User: The target is a STAS domain-containing protein from Mangrovibacter.

Target sequence: MAAALQWQLDNGTLSLSGILDQGSLLPLWSQRQVICQALSEIAVGELVRVDTAGLAILLHLVATSRSQGREVVLTGVNEKLDMLSKLYNLPESVFPYTH

Starting binder sequence: MRRFSRFSREFEEVILDFLEFLEKRGGKRGRDPEKREKALERAFNLLVSANAEDIREFQRYFERREERYPPRIAFLLKELLNAFLSIKRLSQ

A model of the two together, with the target as the first chain:
């Protein structure tokens, strides 16, 4: 049984859990402007599933925050997300994660 | 670190063609092959910032030429463009 998408924003860290995909992303997307005001980290370690639309949202949050002068890092990237990043050949500046 | 597969290198070429398409619409001339990593960075940044119309126009351009690419690579690009288009439609 897959969990619904949930998130929490605390001290610049956006923590995501559950499923981030085409069908679940709209509430997160609607909060993108608030999220990007102070974003410095996106913690994805509790995500069970991410599809390409979910990836696009992550890329958007990183790019928007960087355009406002903030460095963002993704943490908790699992083997599936790492593989997706390599499949699309995402540069580190576009999808910045630590292991 | 894992090495990129042949598959990932082929996708790289398709996304660079996408960048060239977008830059021509903006009045800029083609890519600089000696700065491939920077061109990929530009391509993804443009994809994030592109409006829905530009993405749809590239989709139409690519659909007429899709047979020129391996089917798996064409699928990946279509998936990526659809993902960004779906998000941009939500932005109203």

Reply: Every structure and outcome here is predicted, with no binding measurements involved.

User: The first step edits the binder with S8->T and L40->I. What happens?

Reply: The design ranks about the same, so the starting sequence remains the running best. T8 loses the hydrogen bond that S8 makes to the backbone of target K86, while I40 rests on target P91 just as leucine does. Elsewhere, binder K88 gains a hydrogen bond to target H60, and binder L90 reaches target L25.

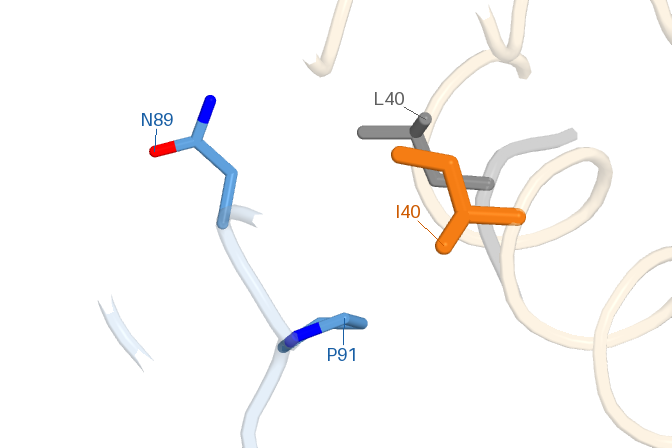
Binder edit L40->I beside target N89 and P91, with the old side chain gray, the new one orange and target residues blue. Here and below, any dashes link polar atoms that lie close in one sampled model; the discussion ignores those that don't recur across predictions.

User: What about L40->T with A83->S?

Reply: The modelled interface improves, and this becomes the running best. In the binder's second helix, T40 keeps the contact with target P91 and adds target L90. In the fourth helix, S83 stays against target T52 and A53 and adds a hydrogen bond to the A53 backbone. Either edit could account for the gain.

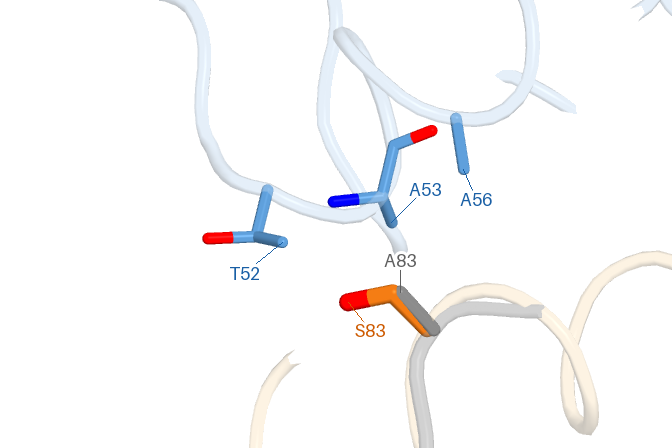
Binder edit A83->S with target T52, A53 and A56.

User: How do L80->F and S91->Q fare?

Reply: They are predicted to impair binding severely and are dropped. In the running best, binder L80 lies against target Y88, and S91, near the chain's end, only grazes target W29 and R32. The edited binder has no reliable placement. A phenyl ring may be too bulky beside Y88, though Q91 could share the blame.

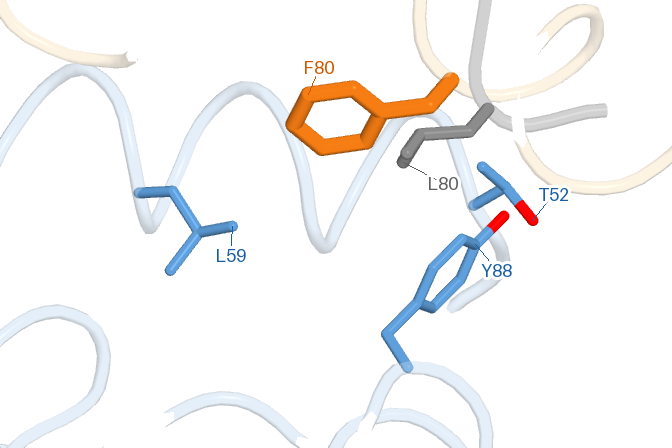
Binder edit L80->F with target T52, L59 and Y88.

User: And F18->L with L80->V?

Reply: The ranking hardly moves, and the running best stands. V80 still meets target Y88, suggesting that a smaller aliphatic side chain is tolerated, while L18 loses the faint touch F18 has with that tyrosine. Hydrogen bonds appear to target Q22 and H60, but others contacts go, including binder L22 with target Y88 and binder F44 with target V94.

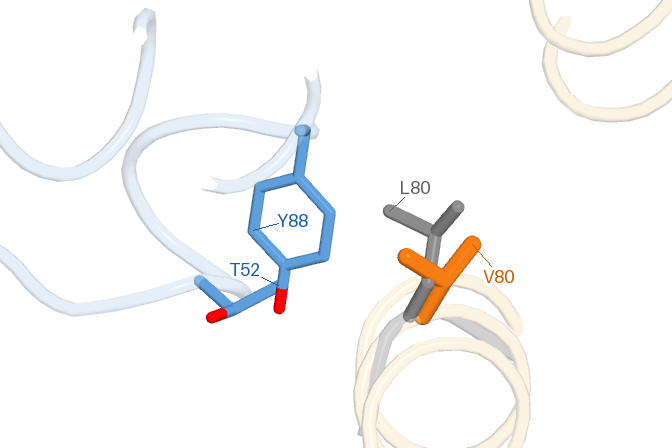
Binder edit L80->V with target T52 and Y88.

User: What comes of F84->W and K88->F?

Reply: This pair ranks far worse and is set aside. Beforehand, F84 in the binder's fourth helix sits against target A56 and H60, and K88 brushes H60. Afterwards the binding pose is too uncertain to read. Two large rings one helical turn apart may crowd the facing target helix.

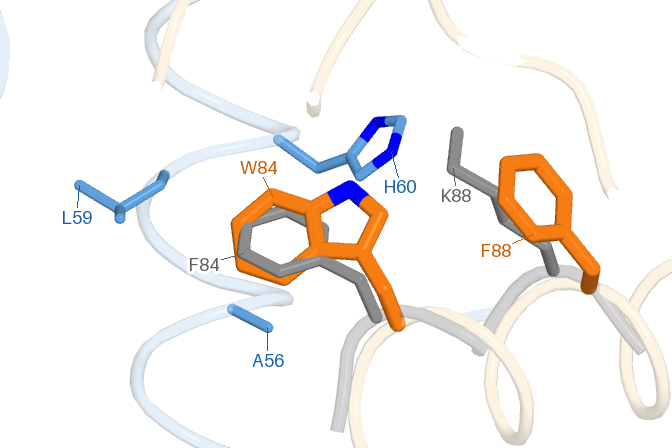
Binder edits F84->W and K88->F with target A56, L59 and H60.

User: Suppose K88->F comes with F18->K instead?

Reply: The design is predicted to bind much worse, so neither edit stays. F88 does settle against target H60, and K18 skims target N89 where F18 skims Y88. However, binder L22 comes off target Y88, and binder E37 loses its hydrogen bond to target S93. A charge replacing an aromatic ring might unsettle the first helix, but its effect is not isolated.

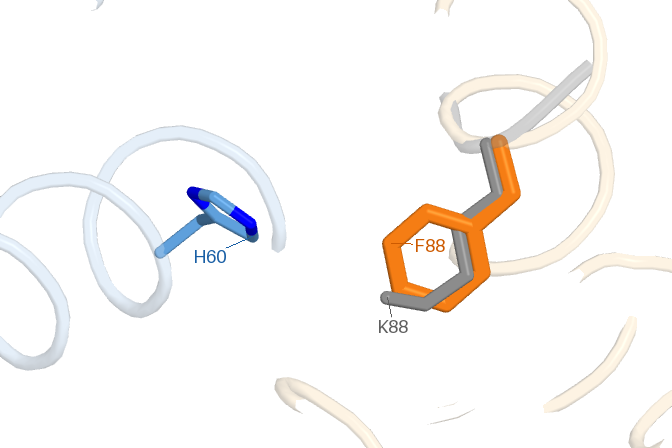
Binder edit K88->F beside target H60.

User: What do T40->S and V48->Y do?

Reply: The modelled interface deteriorates sharply, and both are discarded. Without threonine's methyl group, S40 trades packing against target L90 and P91 for glancing contacts in that region. V48 meets target H60 and A63, whereas Y48 retains only H60. Both edits plausibly loosen the fit of the second helix, one by removing bulk and one by adding it.

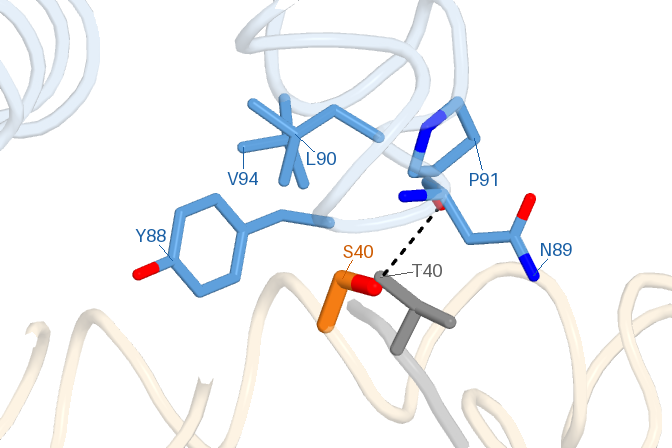
Binder edit T40->S with target Y88, N89, L90, P91 and V94.

User: How does the step with L22->A and F84->W turn out?

Reply: It ranks far below the running best and is not kept. Binder L22, in the first helix, normally leans on target Y88, and F84 on target A56 and H60; the variant has no dependable pose. Alanine may be too short to reach the tyrosine. F84->W also recurs in a large loss, which casts suspicion on tryptophan without isolating it.

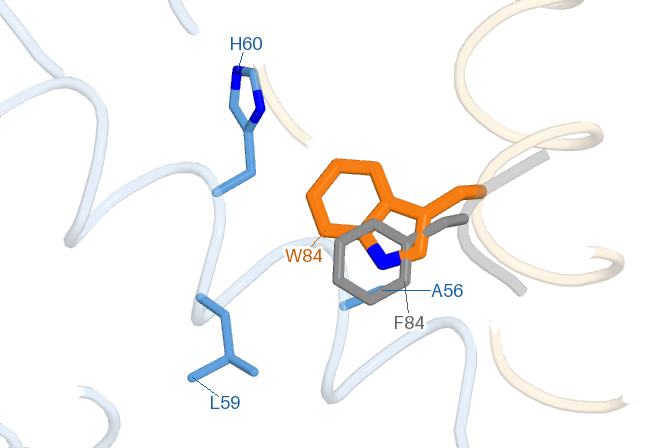
Binder edit F84->W with target A56, L59 and H60.

User: What about F84->L together with L90->D?

Reply: Predicted binding is much worse, leaving the running best unchanged. Binder L90 normally covers target L26 and W29, a nonpolar patch where aspartate would probably shed water with little in return. Leucine at binder position 84 offers less surface than phenylalanine to target A56 and H60. Both explanations are inferences, since the variant cannot be placed with confidence.

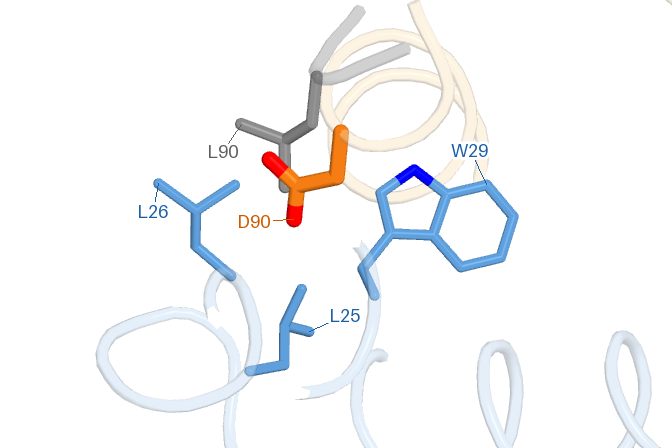
Binder edit L90->D, laid onto the earlier design's pose, with target L25, L26 and W29.

User: And E79->K with L80->M?

Reply: These rank far worse and are dropped too. Binder E79 rests against target T52, whereas K79 makes only marginal contact with T52 and Y88. M80 still meets target Y88. The charge reversal or methionine's greater flexibility may be costly, but the modest contact changes do not explain so large a loss.

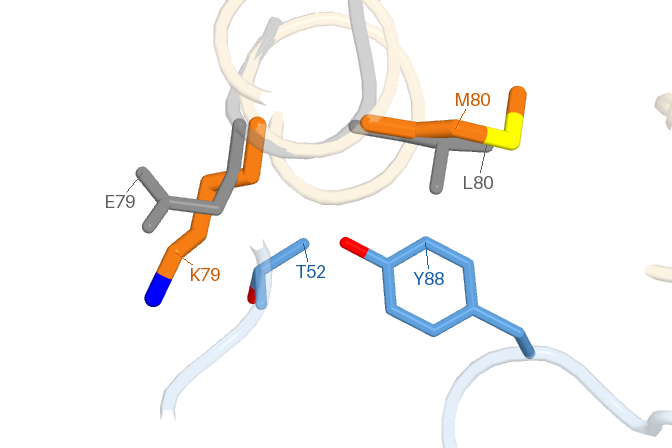
Binder edits L80->M and E79->K with target T52 and Y88.

User: What happens with R25->K and S83->A?

Reply: They are predicted to improve binding, and both enter the running best. Binder position 25 lies in a loop and has no lasting target contact with either residue. Restoring A83 removes the hydrogen bond to target A53 but keeps the packing against T52 and A53. That bond thus appears dispensable, perhaps because burying a hydroxyl has its own cost. The contacts do not reveal which edit helps.

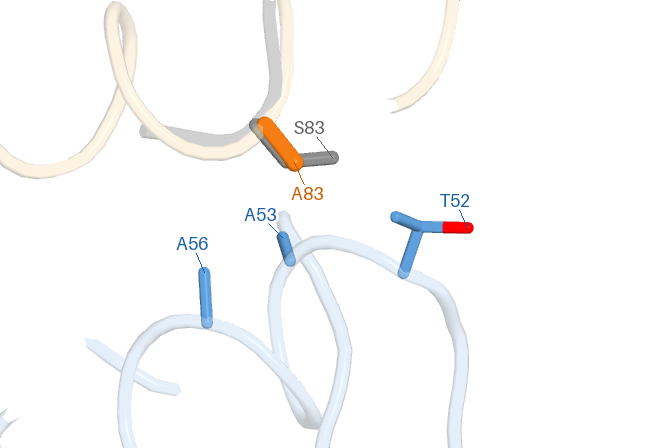
Binder edit S83->A with target T52, A53 and A56.

User: How do E41->L and N45->Y compare with that design?

Reply: The modelled interface deteriorates greatly, so neither is carried forward. Binder E41 hydrogen-bonds to target S93 and touches V94; leucine touches both, but its side chain cannot form the bond. Binder position 45 stays without a stable partner. Binder F44 also leaves target Y88, and binder S91 exchanges its hydrogen bond to target W29 for packing. The lost polar contacts may contribute.

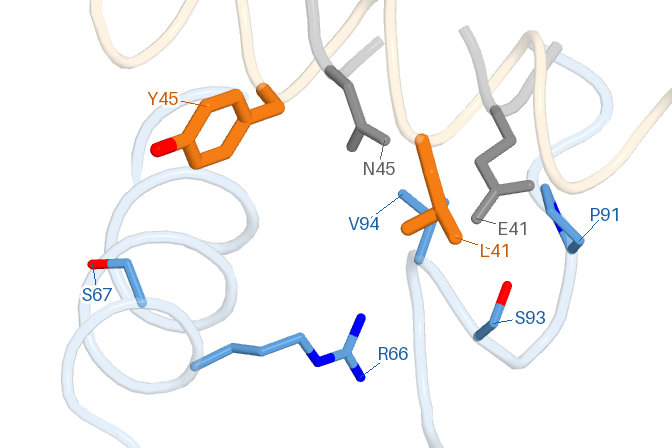
Binder edits E41->L and N45->Y with target R66, S67, P91, S93 and V94.

User: What is the result of V48->A and L80->F?

Reply: The variant is predicted to bind far worse and is rejected. In the running best, V48 contacts target H60 and L80 contacts target Y88, but no trustworthy pose emerges after the edits. Alanine may leave a gap, and another large loss involving F80 fits the idea that space beside Y88 is limited.

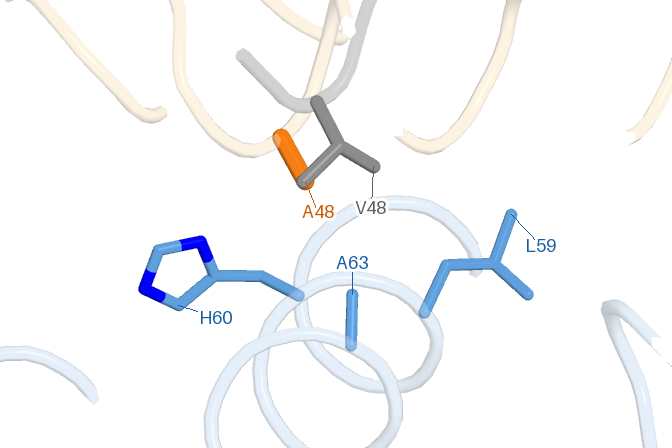
Binder edit V48->A with target L59, H60 and A63.

User: And R72->K with L76->I?

Reply: That ranks worse, and the running best holds. K72 loses arginine's light touch on target L87. I76 preserves both the packing and the backbone hydrogen bond with target Y88, and adds contact with L87. These small shifts along the binder's fourth helix offer no clear reason for the decline.

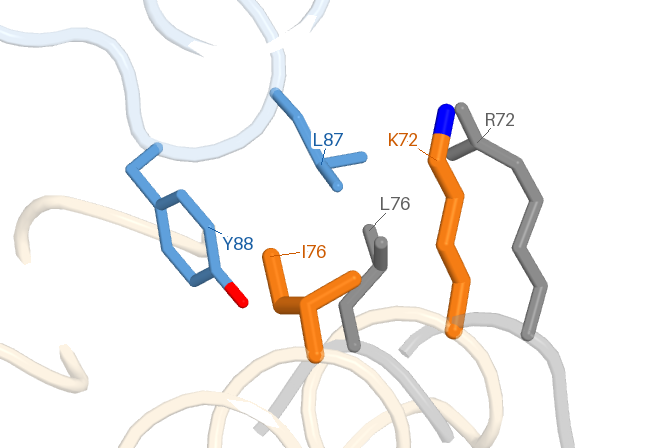
Binder edits L76->I and R72->K with target L87 and Y88.

User: What do E37->D and L90->I change?

Reply: Predicted binding is essentially unchanged, and the edits are not adopted. The shorter D37 still reaches target P91. Binder I90 keeps target W29 but loses L26, while binder R36 picks up target N89. Another branched, nonpolar side chain therefore seems acceptable next to W29.

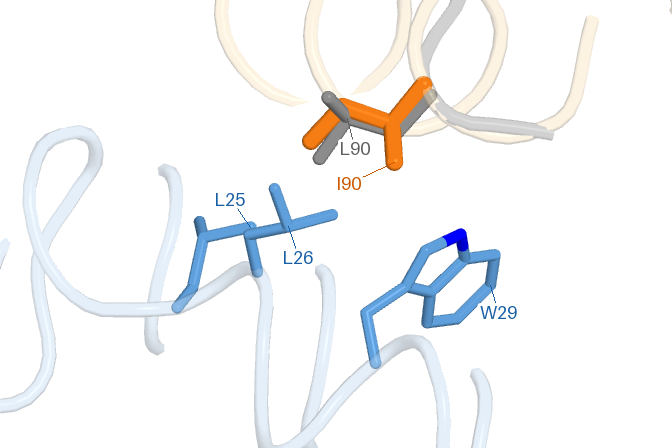
Binder edit L90->I with target L25, L26 and W29.

User: How about F44->I and I87->L?

Reply: This step ranks better and gives a new running best. Binder L87 retains isoleucine's contacts with target W29, A56 and I57, adding L25 and a backbone hydrogen bond with W29. I44 keeps target L59, L90 and V94 but gives up Y88, and binder R36 gains target N89. Leucine branches farther from the backbone, which may suit both the helix and this nonpolar pocket, although the credit belongs to the pair.

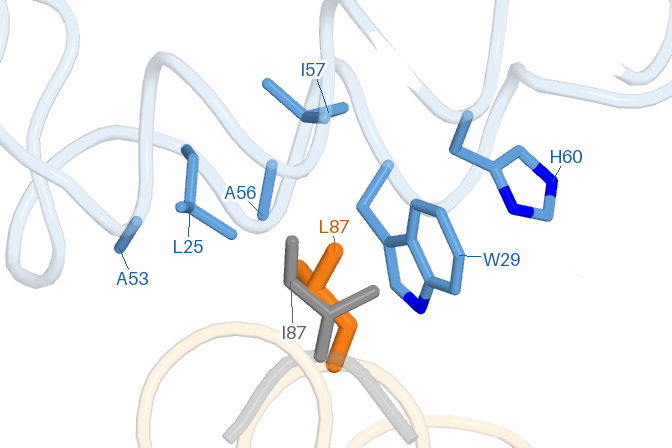
Binder edit I87->L with target L25, W29, A53, A56, I57 and H60.

User: What follows from R36->D and K88->A?

Reply: They are predicted to impair binding and are left out. The long R36 side chain lies along target N89, which the short, acidic D36 scarcely reaches. Binder position 88 has no persistent target contact before or after. Lost reach or the more negative charge may matter, despite a new contact from binder F21 to target N89 and a backbone hydrogen bond between binder V48 and target H60.

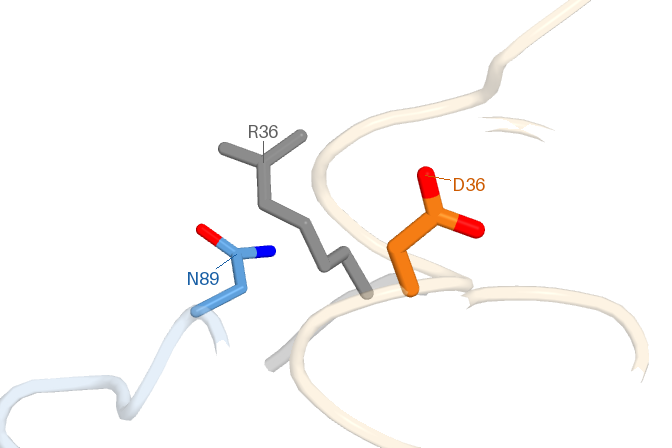
Binder edit R36->D beside target N89.

User: What about L80->E with L87->Y?

Reply: The design ranks far worse and is discarded. Its pose is unreliable, so only the old contacts offer clues. Glutamate would put a charge where binder L80 covers target Y88, and tyrosine may overfill the pocket that binder L87 occupies among target L25, W29, A56 and I57.

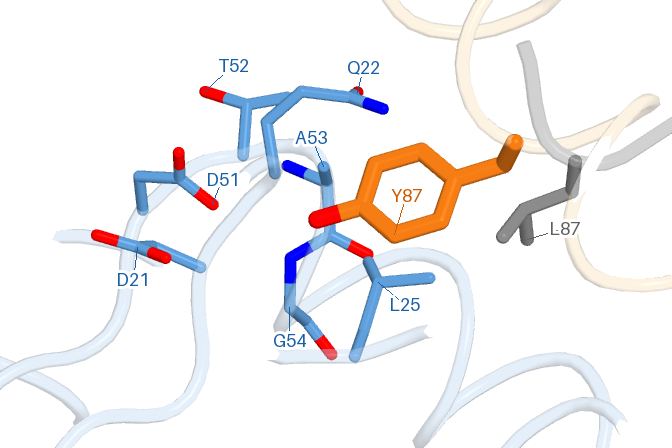
Binder edit L87->Y, laid onto the earlier design's pose, with target residues including Q22, L25, T52 and A53.

User: And L22->V with F84->Y?

Reply: The modelled interface deteriorates heavily, and the running best stays. V22 loses target Y88 and only brushes N89, while Y84 keeps target A56 but loses L59. Binder T40 and I44 both leave target L90, and binder E41 leaves target S93, though T40 gains V94. The shorter side chain, the added hydroxyl or both may shift how the binder sits.

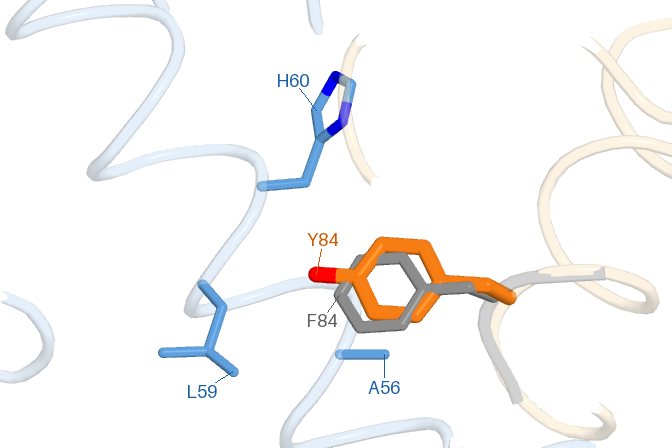
Binder edit F84->Y with target A56, L59 and H60.

User: Which design is best overall, and what does this target want from a binder?

Reply: The best design carries R25->K, L40->T, F44->I and I87->L, with position 83 back at alanine. It ranks far better than the start, and its interface is predicted with confidence.

Final binder sequence: MRRFSRFSREFEEVILDFLEFLEKKGGKRGRDPEKREKATERAINLLVSANAEDIREFQRYFERREERYPPRIAFLLKELLNAFLSLKRLSQ

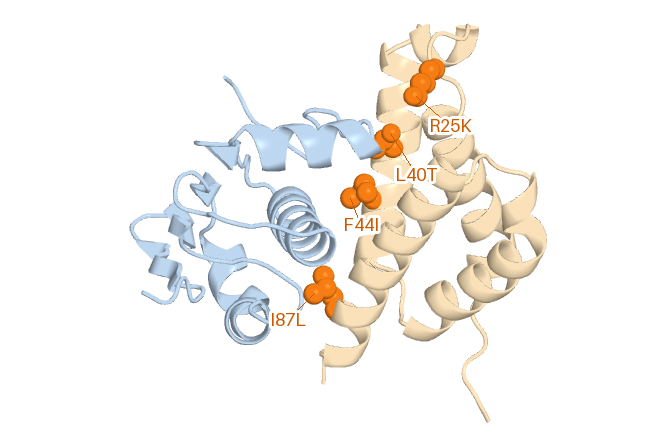
The whole final complex, with the target pale blue, the binder pale orange and side chains that differ from the start as orange spheres.

The predictions favor a closely fitted, mostly nonpolar face on the binder's fourth helix. Binder L87 and L90 cover the patch around target W29, small A83 fits against target T52 and A53, and F84 meets target A56 and L59. Binder L76 and L80 join L22 from the first helix around target Y88. Valine at binder position 80 and isoleucine at 90 appear tolerated.

On the second helix, the favored design uses compact, branched side chains: T40 against target L90 and P91, I44 against target L59, L90 and V94, and V48 against target H60 and A63. Polar binder residues complete the interface, with R36 at target N89, E41 at target S93, E79 at target T52, and S86 and S91 hydrogen-bonding to target Q22 and R32, respectively.

The predictions disfavor binders that replace F84, shorten L22, put aromatic rings at 48, 80 or 87, or put acidic residues at 80 or 90. Because the edits all come in pairs, these are patterns rather than isolated effects. Overall, the predictions appear to favor matching the size and shape of each nonpolar site over simply adding bulk or hydrogen bonds.